# Binder variants against a nuclear transport factor 2 family protein

The target is a nuclear transport factor 2 family protein from Azospirillum.

Target sequence: MTLPSPVLAYIDADGRNDGVALIDAFAPDAAVKDEGRTHVGQKAIGAWWRAAKAKYQHVIEPLESTEDGRTTRVLVNVTGQFPGTPARMVFAFRVEDSRIAGLEITP

Starting minibinder sequence: DVTLTETITFTVTIGDTIVSATVTTDGTAKVIDDDGNEVTVSVELDVHDGYLVVILELEFIAGDKEVIAAVVPTLDENNEILKIGVAYDN

Predicted starting complex, target first:
Amino acid sequence: MTLPSPVLAYIDADGRNDGVALIDAFAPDAAVKDEGRTHVGQKAIGAWWRAAKAKYQHVIEPLESTEDGRTTRVLVNVTGQFPGTPARMVFAFRVEDSRIAGLEITP
Amino acid sequence: DVTLTETITFTVTIGDTIVSATVTTDGTAKVIDDDGNEVTVSVELDVHDGYLVVILELEFIAGDKEVIAAVVPTLDENNEILKIGVAYDN
Repeated sequence: MTLPSPVLAYIDADGRNDGVALIDAFAPDAAVKDEGRTHVGQKAIGAWWRAAKAKYQHVIEPLESTEDGRTTRVLVNVTGQFPGTPARMVFAFRVEDSRIAGLEITP
Repeated sequence: DVTLTETITFTVTIGDTIVSATVTTDGTAKVIDDDGNEVTVSVELDVHDGYLVVILELEFIAGDKEVIAAVVPTLDENNEILKIGVAYDN
């Protein structure tokens, strides 16, 4: 499985619980869509990620990926403190200029 | 609408810092560290698995480091705290 460098940086930072490195993988004006909400900008994305870790204590494991243009879709096994764990989710990363410009997480 | 029906208070440890938090029914919070300094806080309410969760984002200085933390108490139907989740980066 070959992933763009900012996607690898995101996965590695998440696994180490390194919020500074995780935020740095995103473009300054990037957007994350998760649980029906959109978080725009590095400050809002940091808040989204910290709240998710506090709520779920989640661990992600990439299983496989596909690329379609600038979008990399990663099938992810997510384990955490939520009903139905572990869950298979799709992380759709849009990569621009070696940074994540968008992330959408769907079941 | 998600609302808090009574004031909750609790303490939590973030790294080496102990903070005391009061969240009132108007959706605001006051957070004080163990030296009596007021901590910058923002509050969001949500529901997780049928329980009310209070999402606090804190910003404070510990030693010479800036700390940003999420503190998330989960409440039962009687507004008793079931657990407090914590995540922070510095």

Every structure and binding outcome described here is a computational prediction, not a measurement.

## The strands facing target Arg50 and Lys55

Binder Ile68 rests against target Arg50. If the starting design acquires isoleucine 68 to leucine, which way does predicted binding move?

Sharply upward. Leu68 lies against the same arginine, so the contacts do not explain the gain, though leucine's branching farther from the backbone may fit better. This variant becomes the parent, the best design so far and the base for further substitutions.

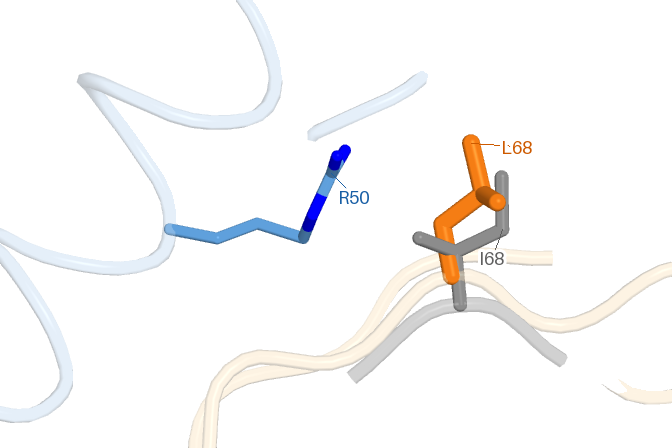
Isoleucine 68 to leucine beside target Arg50, with the old side chain gray, the new one orange and the target blue. Here and below, any dashes link polar atoms that lie close in one sampled model; the text counts only contacts that most of the models share.

Binder Asp46 only grazes target Lys55, and Val53 has no steady contact. Do aspartate 46 to glutamate and valine 53 to histidine give the target a stronger partner?

Yes, a stronger one is predicted, and both substitutions join the parent. Glu46 forms salt bridges with target Arg37 and Lys55, despite sitting near the target's negative Glu35, and His53 packs against Lys55. Binder Lys83 gains a hydrogen bond to that lysine's backbone, while binder His48 stops packing against target Tyr56. Glutamate's longer reach plausibly helps, but the two contributions cannot be separated.

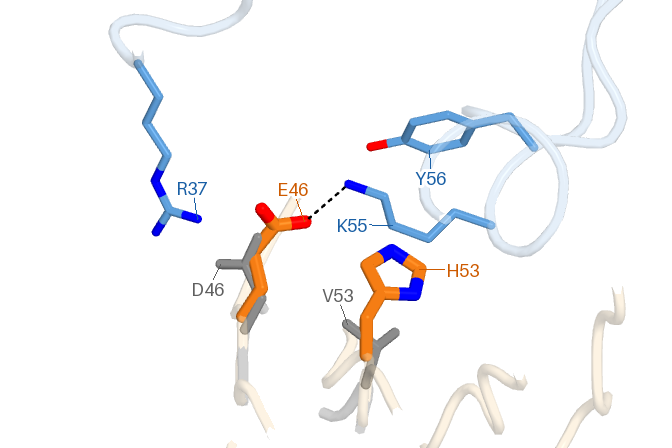
Aspartate 46 to glutamate and valine 53 to histidine, with target Arg37, Lys55 and Tyr56.

## The sheet beside target Arg50 and Ala54

Binder Gly85 and Val86 both brush target Ala54 and Gln57. Is the variant with glycine 85 to phenylalanine and valine 86 to threonine predicted to strengthen or weaken binding?

To weaken it greatly. No reliable bound arrangement emerges, so there are no new contacts to read. A ring may not fit where glycine lies near the target helix, or threonine may unsettle the binder's sheet.

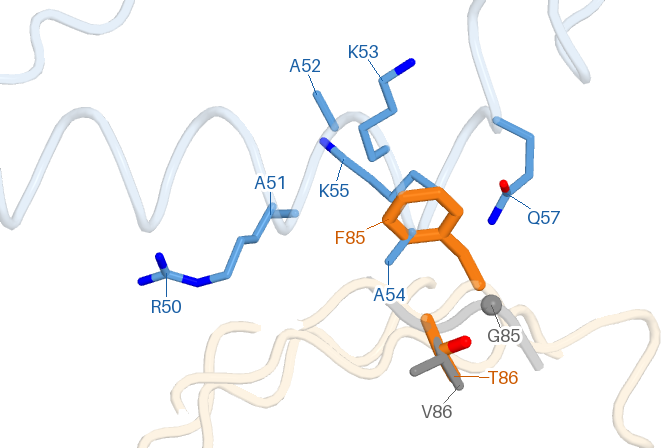
Glycine 85 to phenylalanine and valine 86 to threonine, overlaid on the parent's pose near target Ala54 and Gln57.

Binder Ala69 makes only glancing contact with target Arg50. Where does predicted binding go if the parent takes on alanine 69 to serine?

Steeply downward, and the binder can no longer be placed with confidence. Side chains alternate sides along a strand, and binder residues 68 and 70 face the target. Residue 69 therefore probably points into the binder's core, where a hydroxyl could be costly to bury.

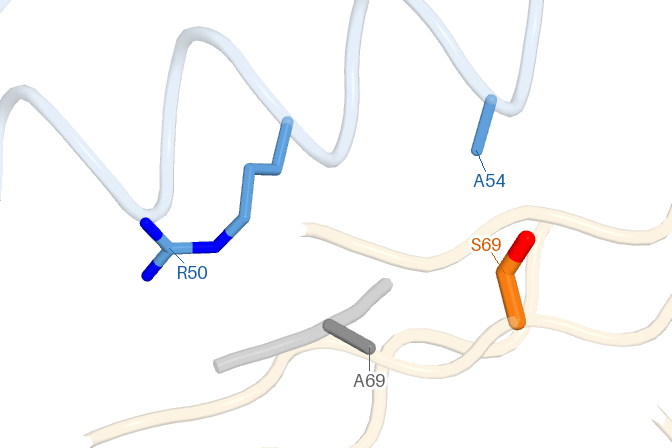
Alanine 69 to serine, overlaid on the parent's pose with target Arg50 and Ala54.

Binder Ala69 skims target Arg50, as Gly85 does target Ala54 and Gln57. Would alanine 69 to glutamine with glycine 85 to tyrosine make a stronger partner?

No, a far weaker one is expected, and its position on the target is uncertain. The variant repeats two suspect features, a polar residue at 69 and a ring at 85, and either could be responsible.

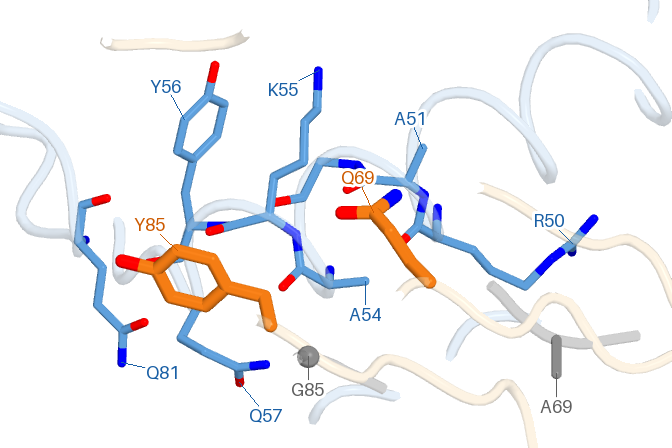
Alanine 69 to glutamine and glycine 85 to tyrosine, overlaid on the parent's pose near target Arg50, Ala54 and Gln57.

## The charged patch around target Arg37

Binder Glu46 pairs with target Arg37 and Lys55 while lying close to target Glu35. Is glutamate 46 to lysine predicted to strengthen or weaken binding?

To weaken it severely. Lys46 forms a salt bridge with target Glu35, but now puts a positive charge beside both former partners. The new attraction seems too little to offset that repulsion, suggesting that this patch prefers an acid.

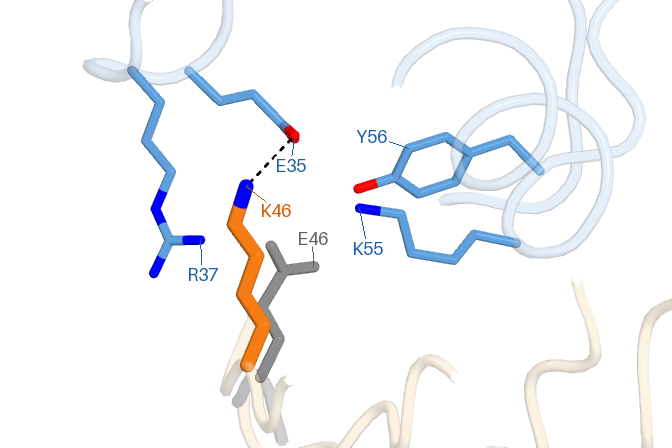
Glutamate 46 to lysine among target Glu35, Arg37, Lys55 and Tyr56.

## Along the target helix and its edges

Binder Leu68 leans on target Arg50, and Val72 on target Ala54 and Lys55. With leucine 68 to tyrosine and valine 72 to isoleucine, which way does modelled binding move?

Downward. Tyr68 still meets Arg50 and Ile72 adds target Ala51, but binder His53 and Ile55 both lose their packing against target Lys55. The larger side chains may disturb the neighboring fit by more than the added contact repays.

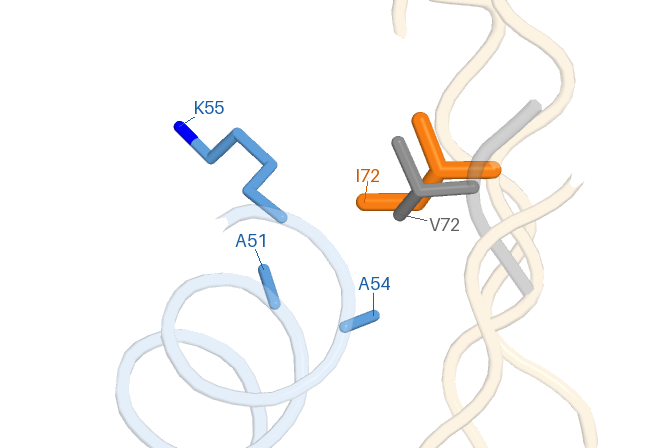
Valine 72 to isoleucine, with target Ala51, Ala54 and Lys55.

Binder His53 lies against target Lys55, and the terminal Asn90 just reaches target Val20. Do histidine 53 to isoleucine and asparagine 90 to tyrosine yield a stronger partner?

No, the prediction is a much weaker one, with no dependable placement. Losing histidine's fit against the lysine may matter, but an effect of the terminal tyrosine cannot be excluded.

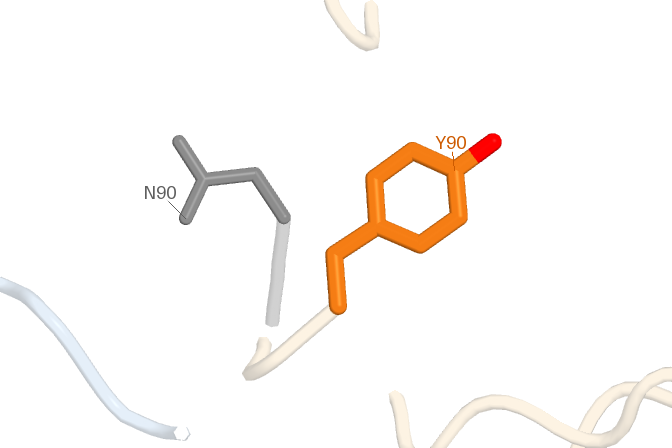
Asparagine 90 to tyrosine, overlaid on the parent's pose, with no target residue near enough to draw.

Binder Ile55 packs against target Lys55, while Ala69 hardly meets target Arg50. Are isoleucine 55 to asparagine and alanine 69 to valine expected to strengthen or weaken binding?

To weaken it. Asn55 only brushes target Ala51 and Lys55, and Val69 has no steady contact. The binder gains packing at target Arg37 and Glu35 but loses contacts with target Pro83, Gln81 and Arg50. Removing a hydrophobic support at 55 may let the sheet settle less favorably.

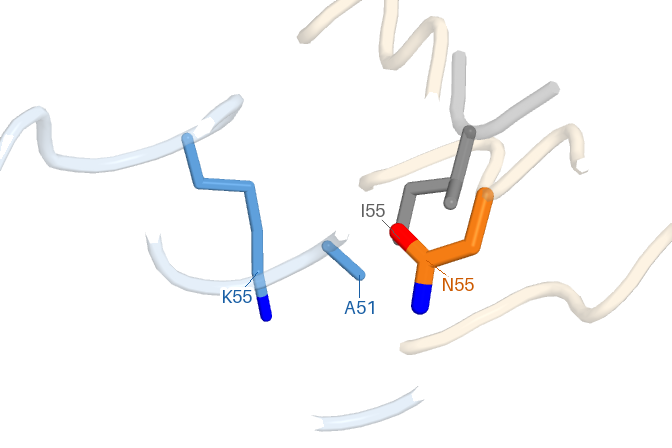
Isoleucine 55 to asparagine, with target Ala51 and Lys55.

Binder Glu57 and Asp89 both form salt bridges with target Arg50. Glu57 also touches target Ala47, and Asp89 packs against target Gly19 and Arg50. Where does predicted binding go with glutamate 57 to glutamine and aspartate 89 to leucine?

Far downward. Gln57 stays against Ala47 and hydrogen-bonds to its backbone, while Leu89 keeps only Gly19. Both salt bridges are gone, and leaving the arginine without either acid is a likely cost.

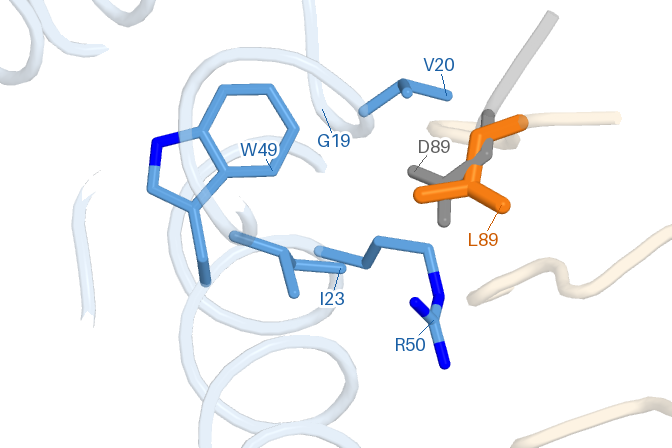
Aspartate 89 to leucine, with target Gly19, Val20, Ile23, Trp49 and Arg50.

Binder Ala69 grazes target Arg50, and Val72 sits against target Ala54 and Lys55. Does the target get a stronger partner from alanine 69 to lysine and valine 72 to arginine?

No, a far weaker one is predicted, without a trustworthy bound structure. Lys69 may bury a charge inside the binder, and Arg72 would bring positive charge toward an already positive helix.

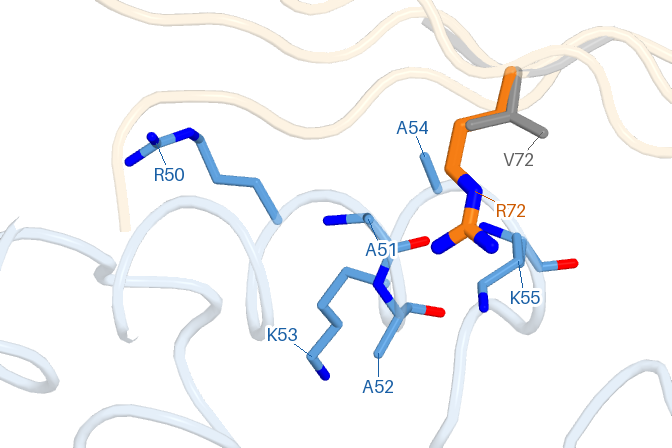
Valine 72 to arginine, overlaid on the parent's pose along target Arg50 through Lys55.

Binder Glu57 touches target Ala47 and pairs with target Arg50, which binder Ala69 scarcely reaches. Are glutamate 57 to glutamine and alanine 69 to tyrosine predicted to strengthen or weaken binding?

To weaken it. Gln57 again trades the salt bridge for a hydrogen bond to the Ala47 backbone, Tyr69 only skims Arg50, and binder Ile55 gains target Ala51. Either substitution could cause the loss. Since variants with tyrosine or valine at 69 keep a defined pose, polarity seems a better explanation than size for the larger losses there.

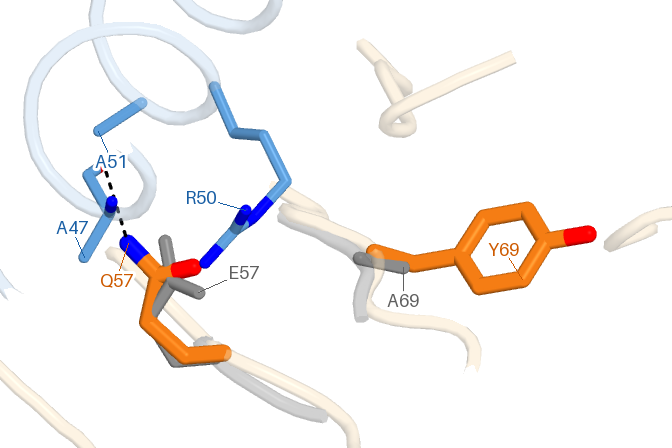
Glutamate 57 to glutamine and alanine 69 to tyrosine, with target Ala47, Arg50 and Ala51.

Binder Leu68 rests on target Arg50, and Ala87 nestles among target Arg50, Lys53 and Ala54. If the parent acquires leucine 68 to aspartate and alanine 87 to glutamine, how does computed binding move?

A long way down. The binder adopts a different pose, in which neither new residue holds a steady contact. An acid near arginine may look attractive, but this spot appears to depend on close nonpolar packing.

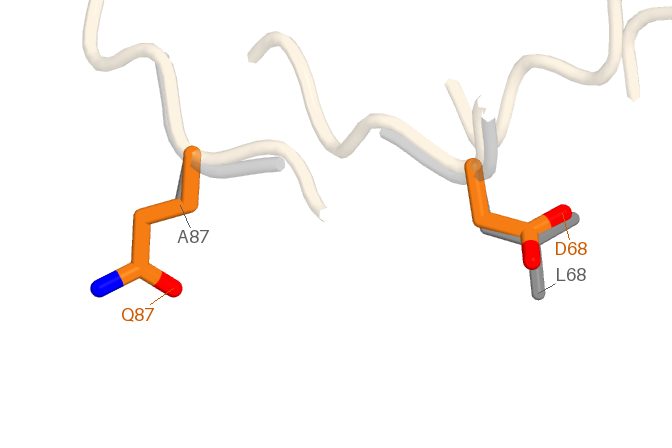
Leucine 68 to aspartate and alanine 87 to glutamine, with the parent overlaid on the new pose and no target residue near enough to draw.

## Target Ala47, Ala51 and the Gln81 loop

Binder Ile55 lies against target Lys55. Binder Lys83 hydrogen-bonds to that lysine's backbone and to target Gln81, which it also packs against. Would isoleucine 55 to tryptophan and lysine 83 to arginine make a stronger partner?

No, a weaker one is expected. Trp55 contacts target Ala47 and Ala51 instead, and Arg83 engages only Gln81, adding a bond to its backbone. Binder Ala87 also loses target Lys53. Both substitutions give up a hold on target Lys55, which may explain the decline.

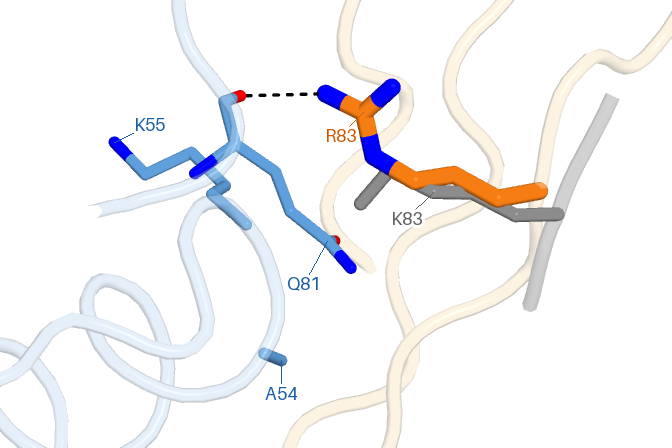
Lysine 83 to arginine, with target Ala54, Lys55 and Gln81.

Binder Glu57 contacts target Ala47 and Arg50, while Lys83 links target Lys55 and Gln81. Is the variant with glutamate 57 to valine and lysine 83 to serine predicted to strengthen or weaken binding?

To weaken it greatly. Val57 keeps only Ala47, and Ser83 has no lasting contact. New interactions appear, including a salt bridge from binder Glu59 to target Lys43, but apparently do not compensate. Serine is probably too short to supply lysine's hydrogen bonds.

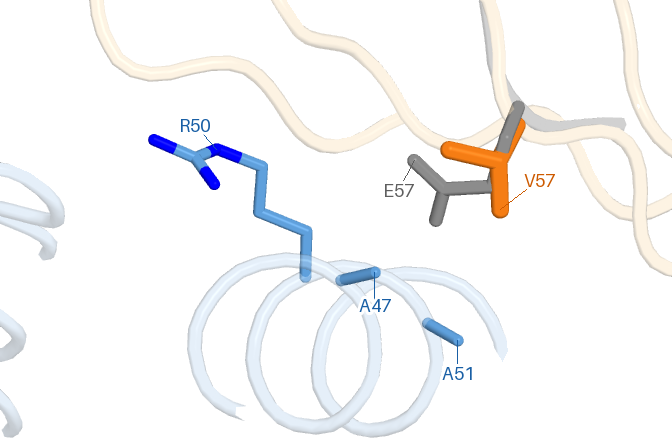
Glutamate 57 to valine, with target Ala47, Arg50 and Ala51.

Binder Asp49, in a loop, touches target Pro83, and Glu57 packs against target Ala47 while pairing with target Arg50. Which way do aspartate 49 to asparagine and glutamate 57 to tyrosine move predicted binding?

Upward, and this variant becomes the parent. Asn49 keeps the proline contact, Tyr57 covers target Ala47 and Ala51, and binder Ala70 also gains Ala51. A broad ring over these small alanines may repay the lost salt bridge, especially as binder Asp89 still pairs with Arg50. Removing the charge at 49 could contribute too.

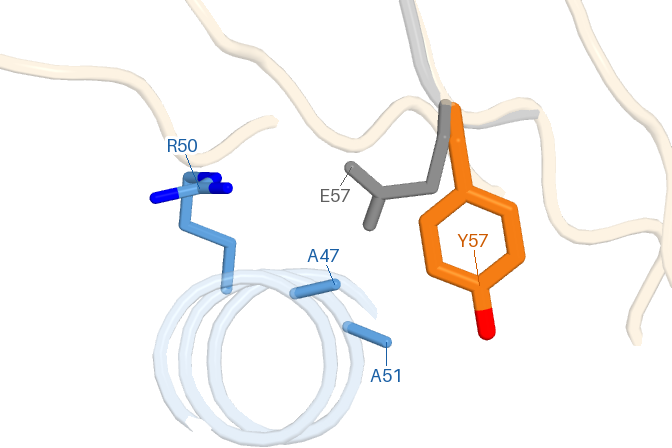
Glutamate 57 to tyrosine, with target Ala47, Arg50 and Ala51.

## The helix end at target Lys55

Binder His53 and Val72 both press against target Lys55, and Val72 also meets target Ala54. Do histidine 53 to methionine and valine 72 to arginine give a stronger partner?

No, a weaker one is predicted. Both new residues keep those contacts, and Arg72 hydrogen-bonds to the Lys55 backbone. However, binder Lys83 loses its own bond there, Asn49 leaves target Pro83, and Ala87 leaves target Ala54. The long arginine may be displacing existing interactions, though methionine could share responsibility.

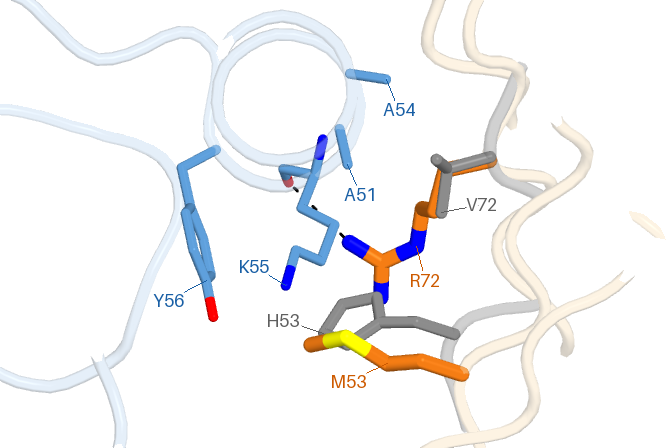
Histidine 53 to methionine and valine 72 to arginine, with target Ala51, Ala54, Lys55 and Tyr56.

## The whole interface

The best design in the series combines isoleucine 68 to leucine, aspartate 46 to glutamate, valine 53 to histidine, aspartate 49 to asparagine and glutamate 57 to tyrosine. It is predicted to bind far better than the start, with a confidently modelled interface.

Final sequence: DVTLTETITFTVTIGDTIVSATVTTDGTAKVIDDDGNEVTVSVELEVHNGYLHVILYLEFIAGDKEVLAAVVPTLDENNEILKIGVAYDN

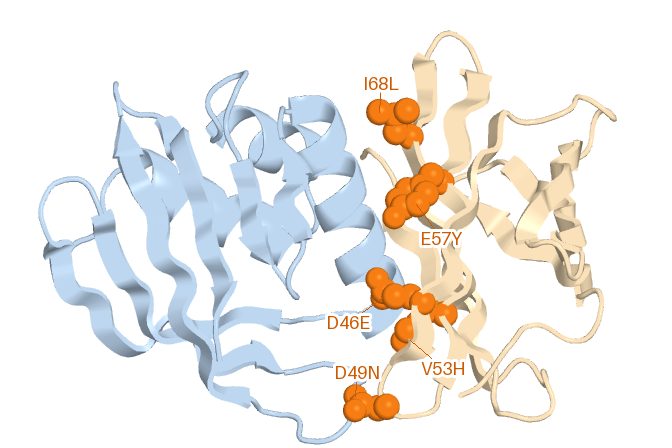
The final complex, with the target pale blue, the binder pale orange and side chains that differ from the start as orange spheres.

What does this target want from a binder?

The predictions favor a closely fitting, largely nonpolar sheet against the target helix: leucine at binder position 68 against target Arg50, compact Ala70, Val72 and Ala87 nearby, and Tyr57 over target Ala47 and Ala51. They also favor surrounding target Lys55 with binder His53, Ile55 and Val72, while binder Lys83 hydrogen-bonds to its backbone and to target Gln81. Acids complete the interface, with binder Glu44, Glu46 and Asp89 pairing in the final model with target Arg37, Lys55 and Arg50, respectively.

The clearest things to avoid, each tested alone, are lysine at binder position 46 and serine at 69. Less directly, paired substitutions suggest that the predictions disfavor other strongly polar residues at 69, rings at 85, larger side chains at 72, polar replacements at 55, 68 and 87, a short residue at 83, and removing both acids from beside target Arg50.